The target is FlgN protein from Eubacteriales.

Target sequence: MKKADAQTLLTLMDELTELMTEYDRRTDRMVTNDLEVIQQVLLSRNELMDKMRQVKQSIMDIANAQVPAERELIRDILNNKPVTENLSYELRQLQSKMRHLHDIKSGIDEKDKKVTAVVRQSYEDVKAELESLKVDKKKIDYYSSVKLGGKGRTFNTNS

Starting nanobody, numbered sequentially along the chain: QVQLVESGGGMVQPGGSLRLSCAASGFTFSDYIMHWVRRAPGKGPEWVSTITRFTGSTSYADSVEGRFTISRDNAKNTLYLQMNSLKPEDTALYYCAKDASPSGGSEMDYWGQGTQVTVSS

Computed backbone of the complex, before any changes:
Amino acid sequence: MKKADAQTLLTLMDELTELMTEYDRRTDRMVTNDLEVIQQVLLSRNELMDKMRQVKQSIMDIANAQVPAERELIRDILNNKPVTENLSYELRQLQSKMRHLHDIKSGIDEKDKKVTAVVRQSYEDVKAELESLKVDKKKIDYYSSVKLGGKGRTFNTNS
Amino acid sequence: QVQLVESGGGMVQPGGSLRLSCAASGFTFSDYIMHWVRRAPGKGPEWVSTITRFTGSTSYADSVEGRFTISRDNAKNTLYLQMNSLKPEDTALYYCAKDASPSGGSEMDYWGQGTQVTVSS
Repeated sequence: MKKADAQTLLTLMDELTELMTEYDRRTDRMVTNDLEVIQQVLLSRNELMDKMRQVKQSIMDIANAQVPAERELIRDILNNKPVTENLSYELRQLQSKMRHLHDIKSGIDEKDKKVTAVVRQSYEDVKAELESLKVDKKKIDYYSSVKLGGKGRTFNTNS
Repeated sequence: QVQLVESGGGMVQPGGSLRLSCAASGFTFSDYIMHWVRRAPGKGPEWVSTITRFTGSTSYADSVEGRFTISRDNAKNTLYLQMNSLKPEDTALYYCAKDASPSGGSEMDYWGQGTQVTVSS
């Protein structure tokens, strides 16, 4: 592998890690009652996902351009597979960065699931409260209509 | 057509500083990973530094790390190399290079004519 290719791979791994870290930071902002903030964060996370997809493609393009033996080693490293071969210095660095990235990604994925579940529950709670208020309003309106007597069966109720 | 025009080279004493510029045109500069490469007298090309397109993540050859800083200004379509604590070993013709990405390659597909840096007493 050319030195420039190896360094570009390593730098792209660092960029991917930075983008994932920012995604995680934006996810923290979703824990709120403000639906407009939630929507803004979701849109901004989609922008990061598109950038991460493009960085991953650049990484794969470099990997796929290598000679077959080296290409397969790089693919194994990028899939976080155990590699028992003696690796060059640059491939050893790539392996170390991929292990680090894998650990970070696992933590981010777990947080994302928890935050998404909390946000979904908060949305359903707000929806249920609004429906309860509509039901209560209908009961009040019905009672008022029956009591007002603007329709030909009005009495003093009851007395 | 892609054009890369390097400037800012010159003659300096050891320990001095220079700032190289690379004016880019003919492509969407902000979409591409960019590199600095140098060629010392009688030697082949040596990769110097890389900067990524989204976060501006950087990397450097061991021989220049801590002394050189790559940067980019996407609004001006310009790549920079700040070179500090220059050594005689840094004497070379310096090129900026466009990565072939997003064309799917790992190759640098276009280079400028270069700018000469000479470090001597």

All structures and binding effects described here are computed predictions, and none has been measured.

What happens with p.Phe54Leu in the binder's CDR2 loop, where phenylalanine lies against target Glu15, Lys51, Gln54 and Val55 and makes a backbone hydrogen bond to Glu15?

The variant is predicted to bind far more weakly than the starting nanobody, which remains the working design. No reliable bound position emerges. Leucine is also hydrophobic, but it probably cannot cover the surface that the broad, flat ring does.

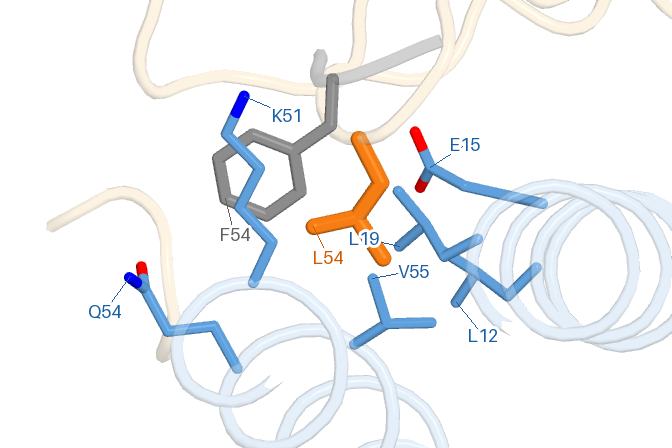
The p.Phe54Leu edit is overlaid on the earlier pose, old side chain gray and new orange, with target residues including Glu15, Lys51, Gln54 and Val55 in blue. In every panel, a dashed line is a polar contact in that particular model; the text follows the consensus of the predictions, so the two can differ.

How do p.Arg53Gln, p.Ser57Asn and p.Thr58His fare together in CDR2? Binder Arg53 hydrogen-bonds to target Ser58 and the Gln54 backbone. Binder Ser57 contacts target Glu15 and hydrogen-bonds to Glu18, while binder Thr58 grazes target Thr11.

The combination is expected to hurt and is dropped. Its placement is uncertain, so the new contacts are unknown. One possibility is that glutamine is too short to reach arginine's partners.

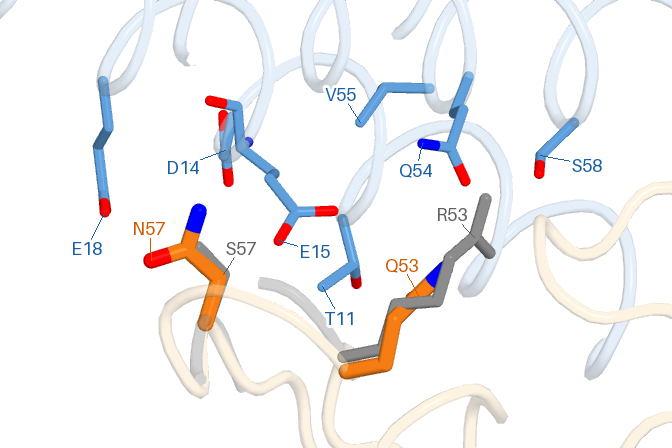
Edits p.Ser57Asn and p.Arg53Gln are overlaid on the earlier pose near target Glu15, Glu18, Gln54 and Ser58.

What does p.Ser57Arg do alone, replacing the serine that meets target Glu15 and Glu18?

It is predicted to strengthen binding and enters the working design. Arg57 rests against target Asp14 and Glu15 and forms a salt bridge with Asp14. A long, positive side chain plausibly suits this acidic stretch of helix, although the gain need not come from the salt bridge itself.

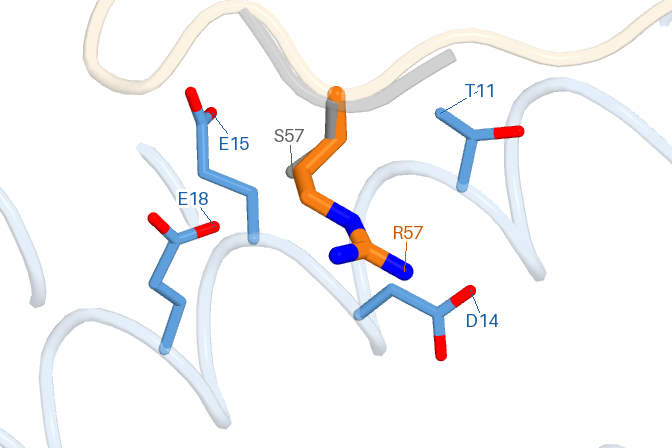
The p.Ser57Arg edit appears with target Thr11, Asp14, Glu15 and Glu18.

What if p.Phe54Leu is paired with p.Ser106Met? The binder's ring sits among target Glu15, Lys51, Gln54 and Val55, and its CDR3 serine touches target Ile62.

The pair is far inferior by the score and is discarded. The complex cannot be modelled with confidence. Losing the ring could account for this, as in the first round, leaving methionine's effect unknown.

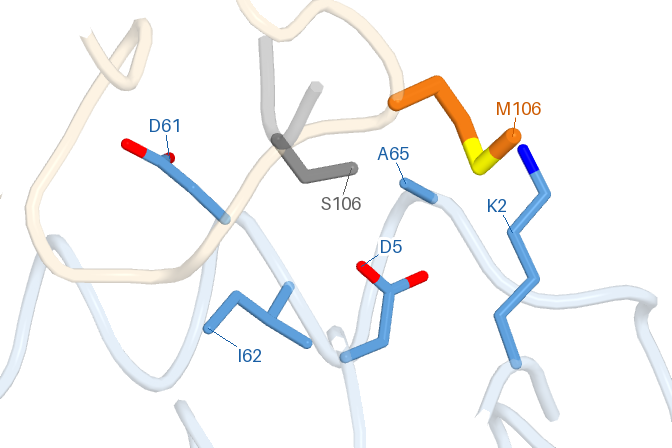
The p.Ser106Met edit is overlaid on the earlier pose near target Asp61, Ile62 and Ala65.

How does CDR2 respond to p.Gly56Pro, p.Thr58Ile and p.Ser59Thr? Binder Gly56 and Thr58 only brush target Glu15 and Thr11, respectively, while binder Ser59 hydrogen-bonds to that threonine.

These edits are predicted to weaken binding greatly, and none is kept. No dependable pose is found. Proline restricts the backbone where glycine allows freedom, so it may distort the loop, but the other edits could also contribute.

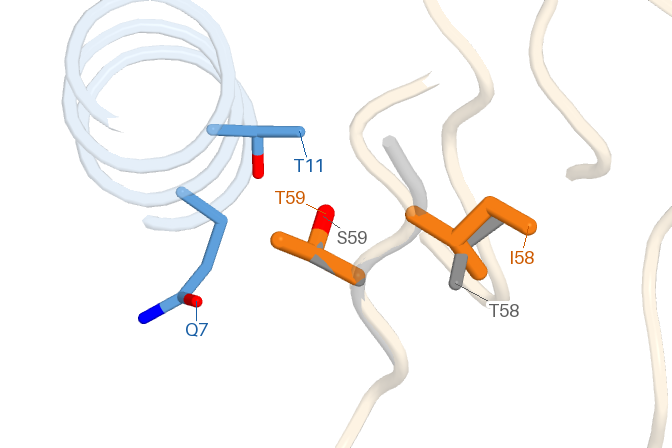
Edits p.Ser59Thr and p.Thr58Ile are overlaid on the earlier pose beside target Gln7 and Thr11.

And p.Gly56Asp alone, at the glycine that skims target Glu15?

It is expected to hurt badly, so glycine stays. The variant has no clear placement. Both aspartate and proline may disturb a turn that needs glycine's flexibility or small size, and aspartate also brings negative charge toward an acidic surface.

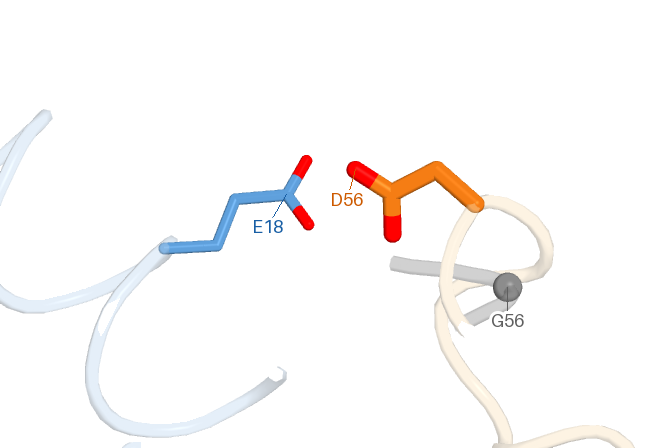
The p.Gly56Asp edit is overlaid on the earlier pose beside target Glu18.

What follows from p.Arg53Leu, p.Thr55Phe and p.Gly105Val? Binder Arg53 hydrogen-bonds to target Gln54 and Ser58. Thr55, also in CDR2, nestles against target Glu15, Glu18 and Leu19, hydrogen-bonding to both glutamates. Gly105 in CDR3 grazes target Asp61.

This variant is predicted to bind much more weakly and is set aside. Its pose is unresolved. Leucine and phenylalanine cannot supply the side-chain hydrogen bonds of the residues they replace, a likely cost, though no edit is isolated.

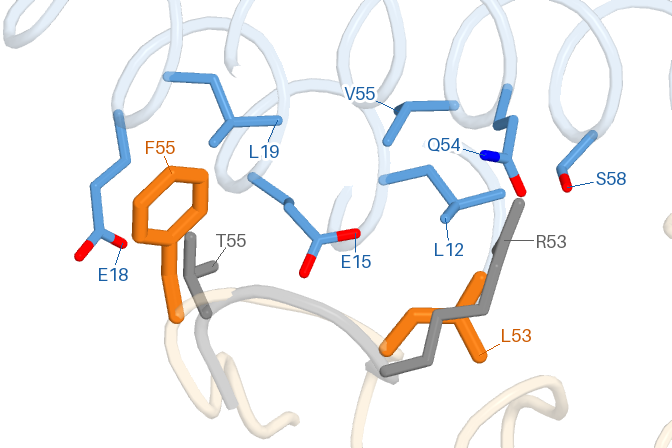
Edits p.Thr55Phe and p.Arg53Leu are overlaid on the earlier pose near target Glu15, Glu18, Gln54 and Ser58.

What about p.Phe54His, which changes the ring lying against target Glu15, Lys51, Gln54 and Val55?

Histidine is far inferior by the score, and phenylalanine is retained. No trustworthy complex emerges. Histidine is aromatic but smaller and more polar, so this result and leucine's together suggest that the site favors both size and a nonpolar face.

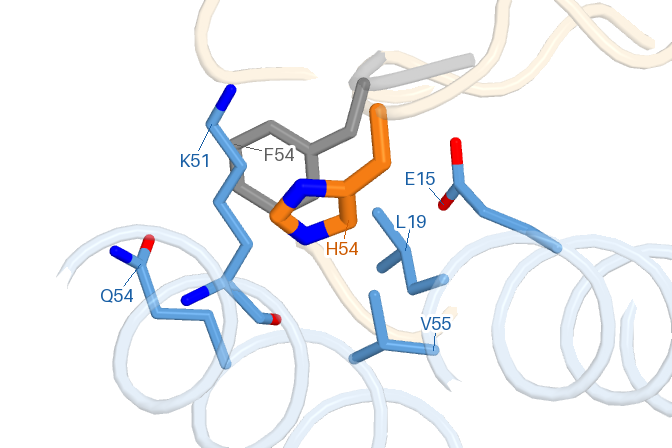
The p.Phe54His edit is overlaid on the earlier pose among target Glu15, Lys51, Gln54 and Val55.

How do the CDR2 edits p.Thr50Ile, p.Arg53Lys and p.Thr55Arg fare? Binder Thr50 lightly touches target Thr8, binder Arg53 bonds to target Gln54 and Ser58, and binder Thr55 bonds to target Glu15 and Glu18.

Together they are predicted to weaken binding sharply, leaving the working design unchanged. New contacts cannot be assigned reliably. Positive charge may be no substitute for the hydrogen-bond geometry of Arg53 and Thr55, although isoleucine could share the blame.

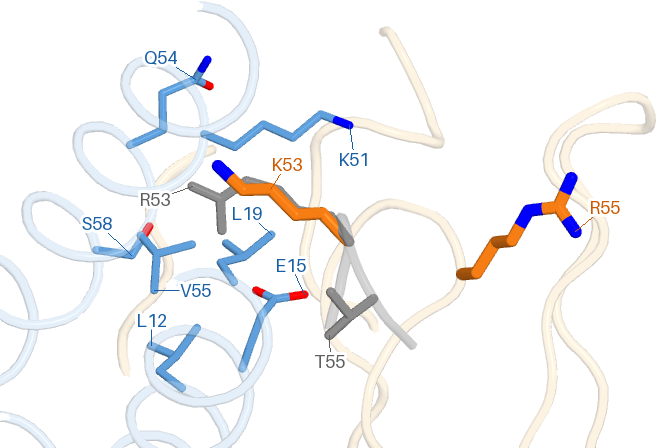
Edits p.Thr55Arg and p.Arg53Lys are overlaid on the earlier pose near target Glu15, Leu19, Gln54 and Ser58.

What is the effect of p.Arg57Ala, p.Pro102Ser and p.Glu107Asp? Binder Arg57 contacts target Glu15 and forms a salt bridge with Asp14. In CDR3, Pro102 brushes target Asp61, while Glu107, initially paired with target Lys2, now has no stable partner.

Predicted binding is about the same, and the edits are not adopted. Ala57 still touches target Glu15, while Ser102 and Asp107 make no lasting contact. Binder Ser59 gains packing against target Thr11, and binder Ser101 loses a hydrogen bond to target Ser58. The salt bridge therefore seems dispensable, unless the other changes compensate for it.

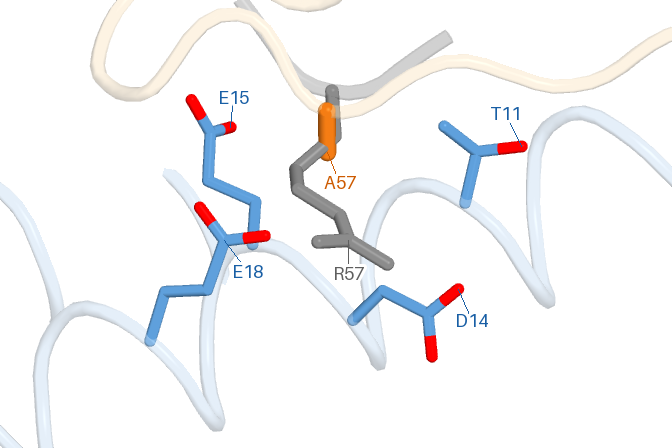
The p.Arg57Ala edit appears with target Thr11, Asp14, Glu15 and Glu18.

What comes of p.Asp31Glu in CDR1 and p.Asp99Ser in CDR3, where neither aspartate consistently touches the target?

The variant is predicted to bind more tightly and becomes the working design. Neither new residue makes steady contact, but binder Ser103 now meets target Gln57, makes a backbone hydrogen bond to Ser58 and hydrogen-bonds to Asp61. The binder also loses the bonds from Thr55 to target Glu18 and from Ser101 to target Ser58, along with Arg57's salt bridge to target Asp14. The benefit is probably indirect, perhaps a reshaping of CDR3, and cannot be assigned to either edit.

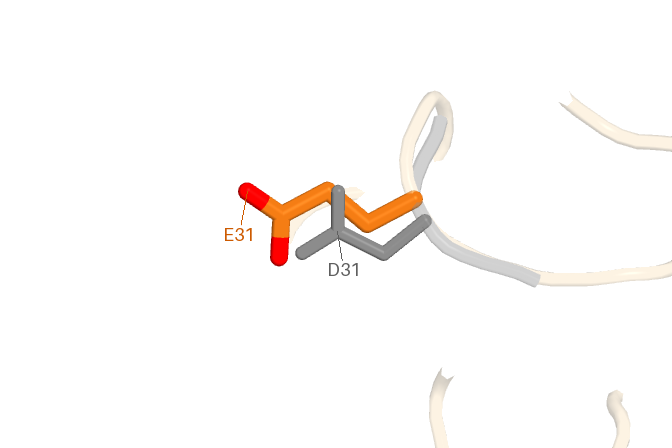
The p.Asp31Glu edit is shown with no target residue close enough to draw.

How does CDR3 respond to p.Ser101Gly, p.Glu107Val and p.Met108Leu, all at positions currently without a steady target contact?

The set is expected to help, and all three edits are carried forward. Val107 sits against target Ala4, Leu108 just reaches target Lys2, and Gly101 has no regular partner. Binder Thr55 regains its hydrogen bond to target Glu18. The small hydrophobic contact between valine and alanine may contribute, but this round does not separate the edits.

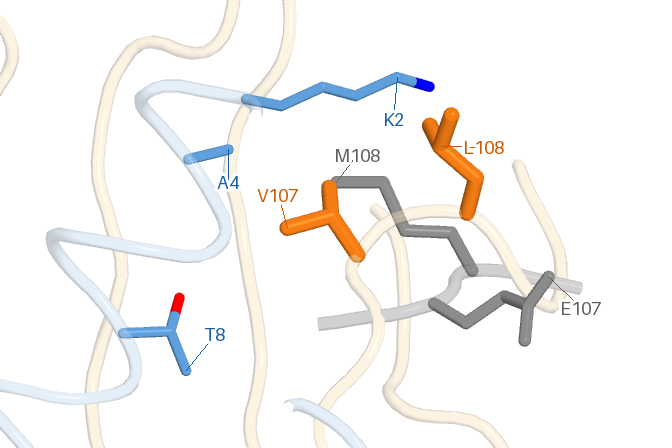
Edits p.Glu107Val and p.Met108Leu appear with target Lys2, Ala4 and Thr8.

What does p.Thr55Arg do alone, where threonine hydrogen-bonds to target Glu15 and Glu18 and lies against Leu19?

It is inferior by the score, so threonine stays. Arg55 keeps the packing and the backbone bond to target Glu15 and forms a salt bridge with Glu18, while binder Val107 gains contact with target Asp5. Threonine's side-chain hydrogen bonds are gone, however. A short, well-placed hydroxyl appears to be worth more here than a flexible charged group.

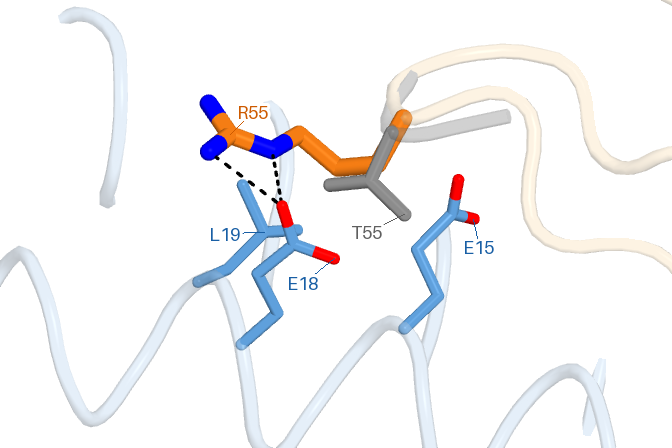
The p.Thr55Arg edit appears with target Glu15, Glu18 and Leu19.

What happens with p.Phe54Glu and p.Thr58Lys? The binder's ring spans target Glu15, Lys51, Gln54 and Val55, whereas its Thr58 only skims target Thr11.

The pair is predicted to bind far more weakly and is rejected. No convincing pose results. Glutamate removes the ring and would put negative charge near target Glu15, a plausible cause, though lysine's share is unknown.

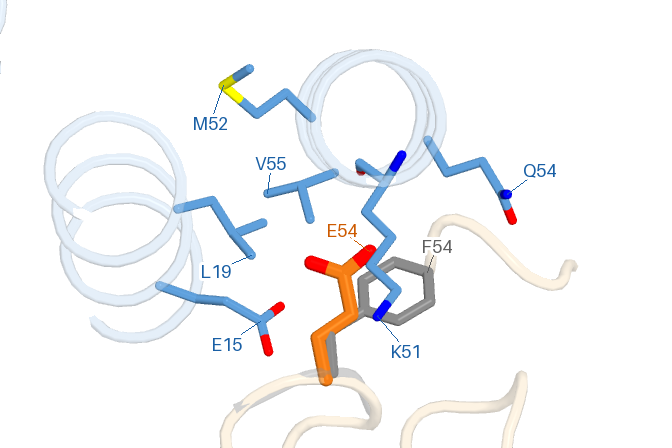
The p.Phe54Glu edit is overlaid on the earlier pose among target Glu15, Lys51, Gln54 and Val55.

Where do p.Arg53Gln, p.Thr58Asn and p.Leu108Val lead? Binder Arg53 hydrogen-bonds to target Gln54 and Ser58, while binder Thr58 and Leu108 graze target Thr11 and Lys2, respectively.

They are expected to hurt greatly, and the working design stands. The bound arrangement is uncertain. Losing arginine's hydrogen bonds would fit the other rounds that replace it, but each of those also includes further edits.

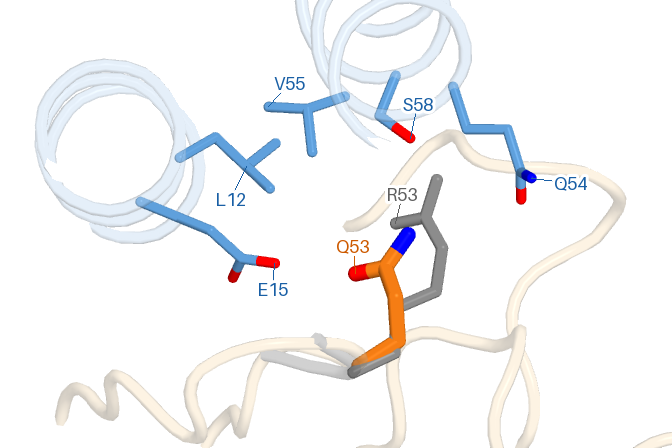
The p.Arg53Gln edit appears with target residues including Gln54, Val55 and Ser58.

How does p.Phe54Leu fare alongside p.Leu108Ile? Binder Phe54 still meets target Glu15, Lys51, Gln54 and Val55, and binder Leu108 brushes target Lys2.

The edits are predicted to weaken binding and are not kept. Leu54 retains only the contact with target Gln54, and Ile108 grazes target Ala4. Binder Thr52 loses its packing against target Thr11. Binder Arg53 exchanges its bonds to target Ser58 and the Gln54 backbone for a different bond to Gln54. This suggests that the ring also helps position its neighbors.

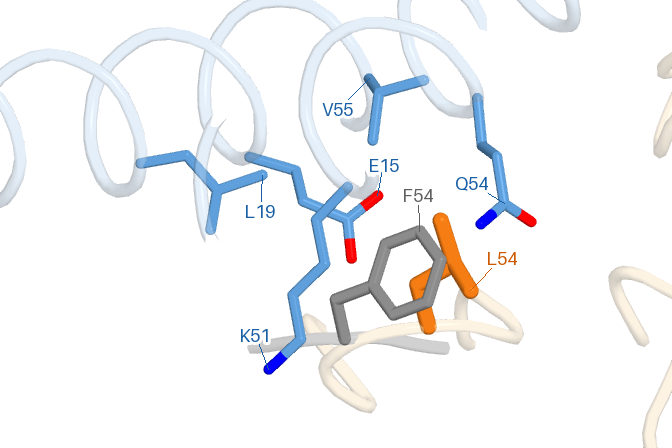
The p.Phe54Leu edit appears with target Glu15, Leu19, Lys51, Gln54 and Val55.

What about p.Thr52Lys, p.Ser59Gln and p.Gly104Gln? In CDR2, Thr52 touches target Thr11 and Glu15 and hydrogen-bonds to the latter, while binder Ser59 touches and hydrogen-bonds to target Thr11. Gly104 in CDR3 skims target Asp61.

The variant is far inferior by the score and is dropped. It cannot be placed reliably. Longer side chains may crowd a helix that the small hydroxyl-bearing residues approach closely, though no single edit can be blamed.

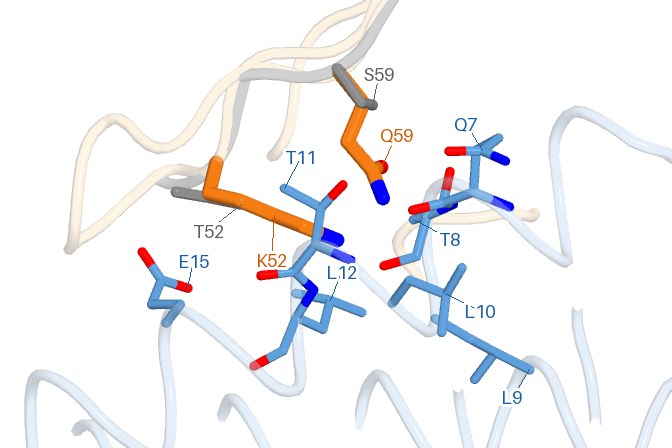
Edits p.Thr52Lys and p.Ser59Gln are overlaid on the earlier pose near target Thr8, Thr11, Leu12 and Glu15.

Which design comes out best overall?

It is the one carrying p.Asp31Glu, p.Ser57Arg, p.Asp99Ser, p.Ser101Gly, p.Glu107Val and p.Met108Leu. It is far superior to the start by the score, and its interface is predicted with moderate confidence.

Final sequence: QVQLVESGGGMVQPGGSLRLSCAASGFTFSEYIMHWVRRAPGKGPEWVSTITRFTGRTSYADSVEGRFTISRDNAKNTLYLQMNSLKPEDTALYYCAKSAGPSGGSVLDYWGQGTQVTVSS

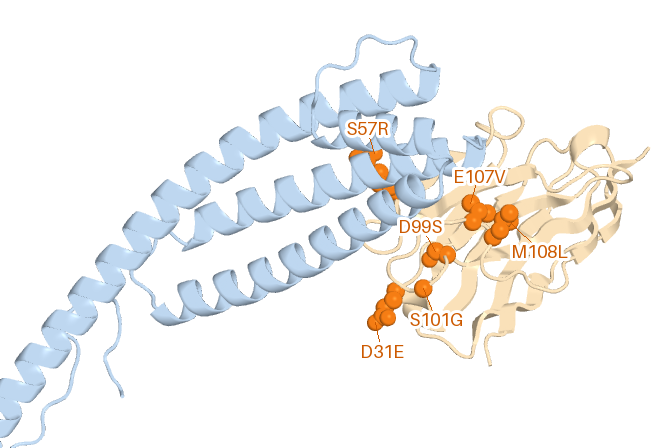
The whole final complex shows the target in pale blue, the binder in pale orange and the side chains that differ from the start as orange spheres.

What does this target want from a binder?

The predictions favor an interface centered on CDR2, with the large nonpolar ring of Phe54 against target Glu15, Lys51, Gln54 and Val55. Around it, they favor small hydroxyl-bearing side chains at binder positions 52, 55 and 59 for hydrogen bonds to target Thr11, Glu15 and Glu18, glycine at binder position 56, and probably Arg53 to reach target Gln54 and Ser58. Arginine is preferred to serine at binder position 57, where it ends up paired with target Glu18, although alanine is tolerated in one combination.

Hydrophobic contacts complete the modelled interface: binder Ile33 with target Leu12, binder Trp47 with target Ala4 and Gln7, and binder Val107 with target Ala4. Binder Ser103 adds a contact with target Gln57. CDR3 seems to offer room for change, since both favorable combinations remove an acidic residue from it.

The predictions argue against leucine or histidine at binder position 54, arginine at 55 and aspartate at 56. On evidence from combined edits only, they also discourage glutamate at 54, phenylalanine at 55, proline at 56, replacing Arg53 and lengthening the side chains at 52 and 59.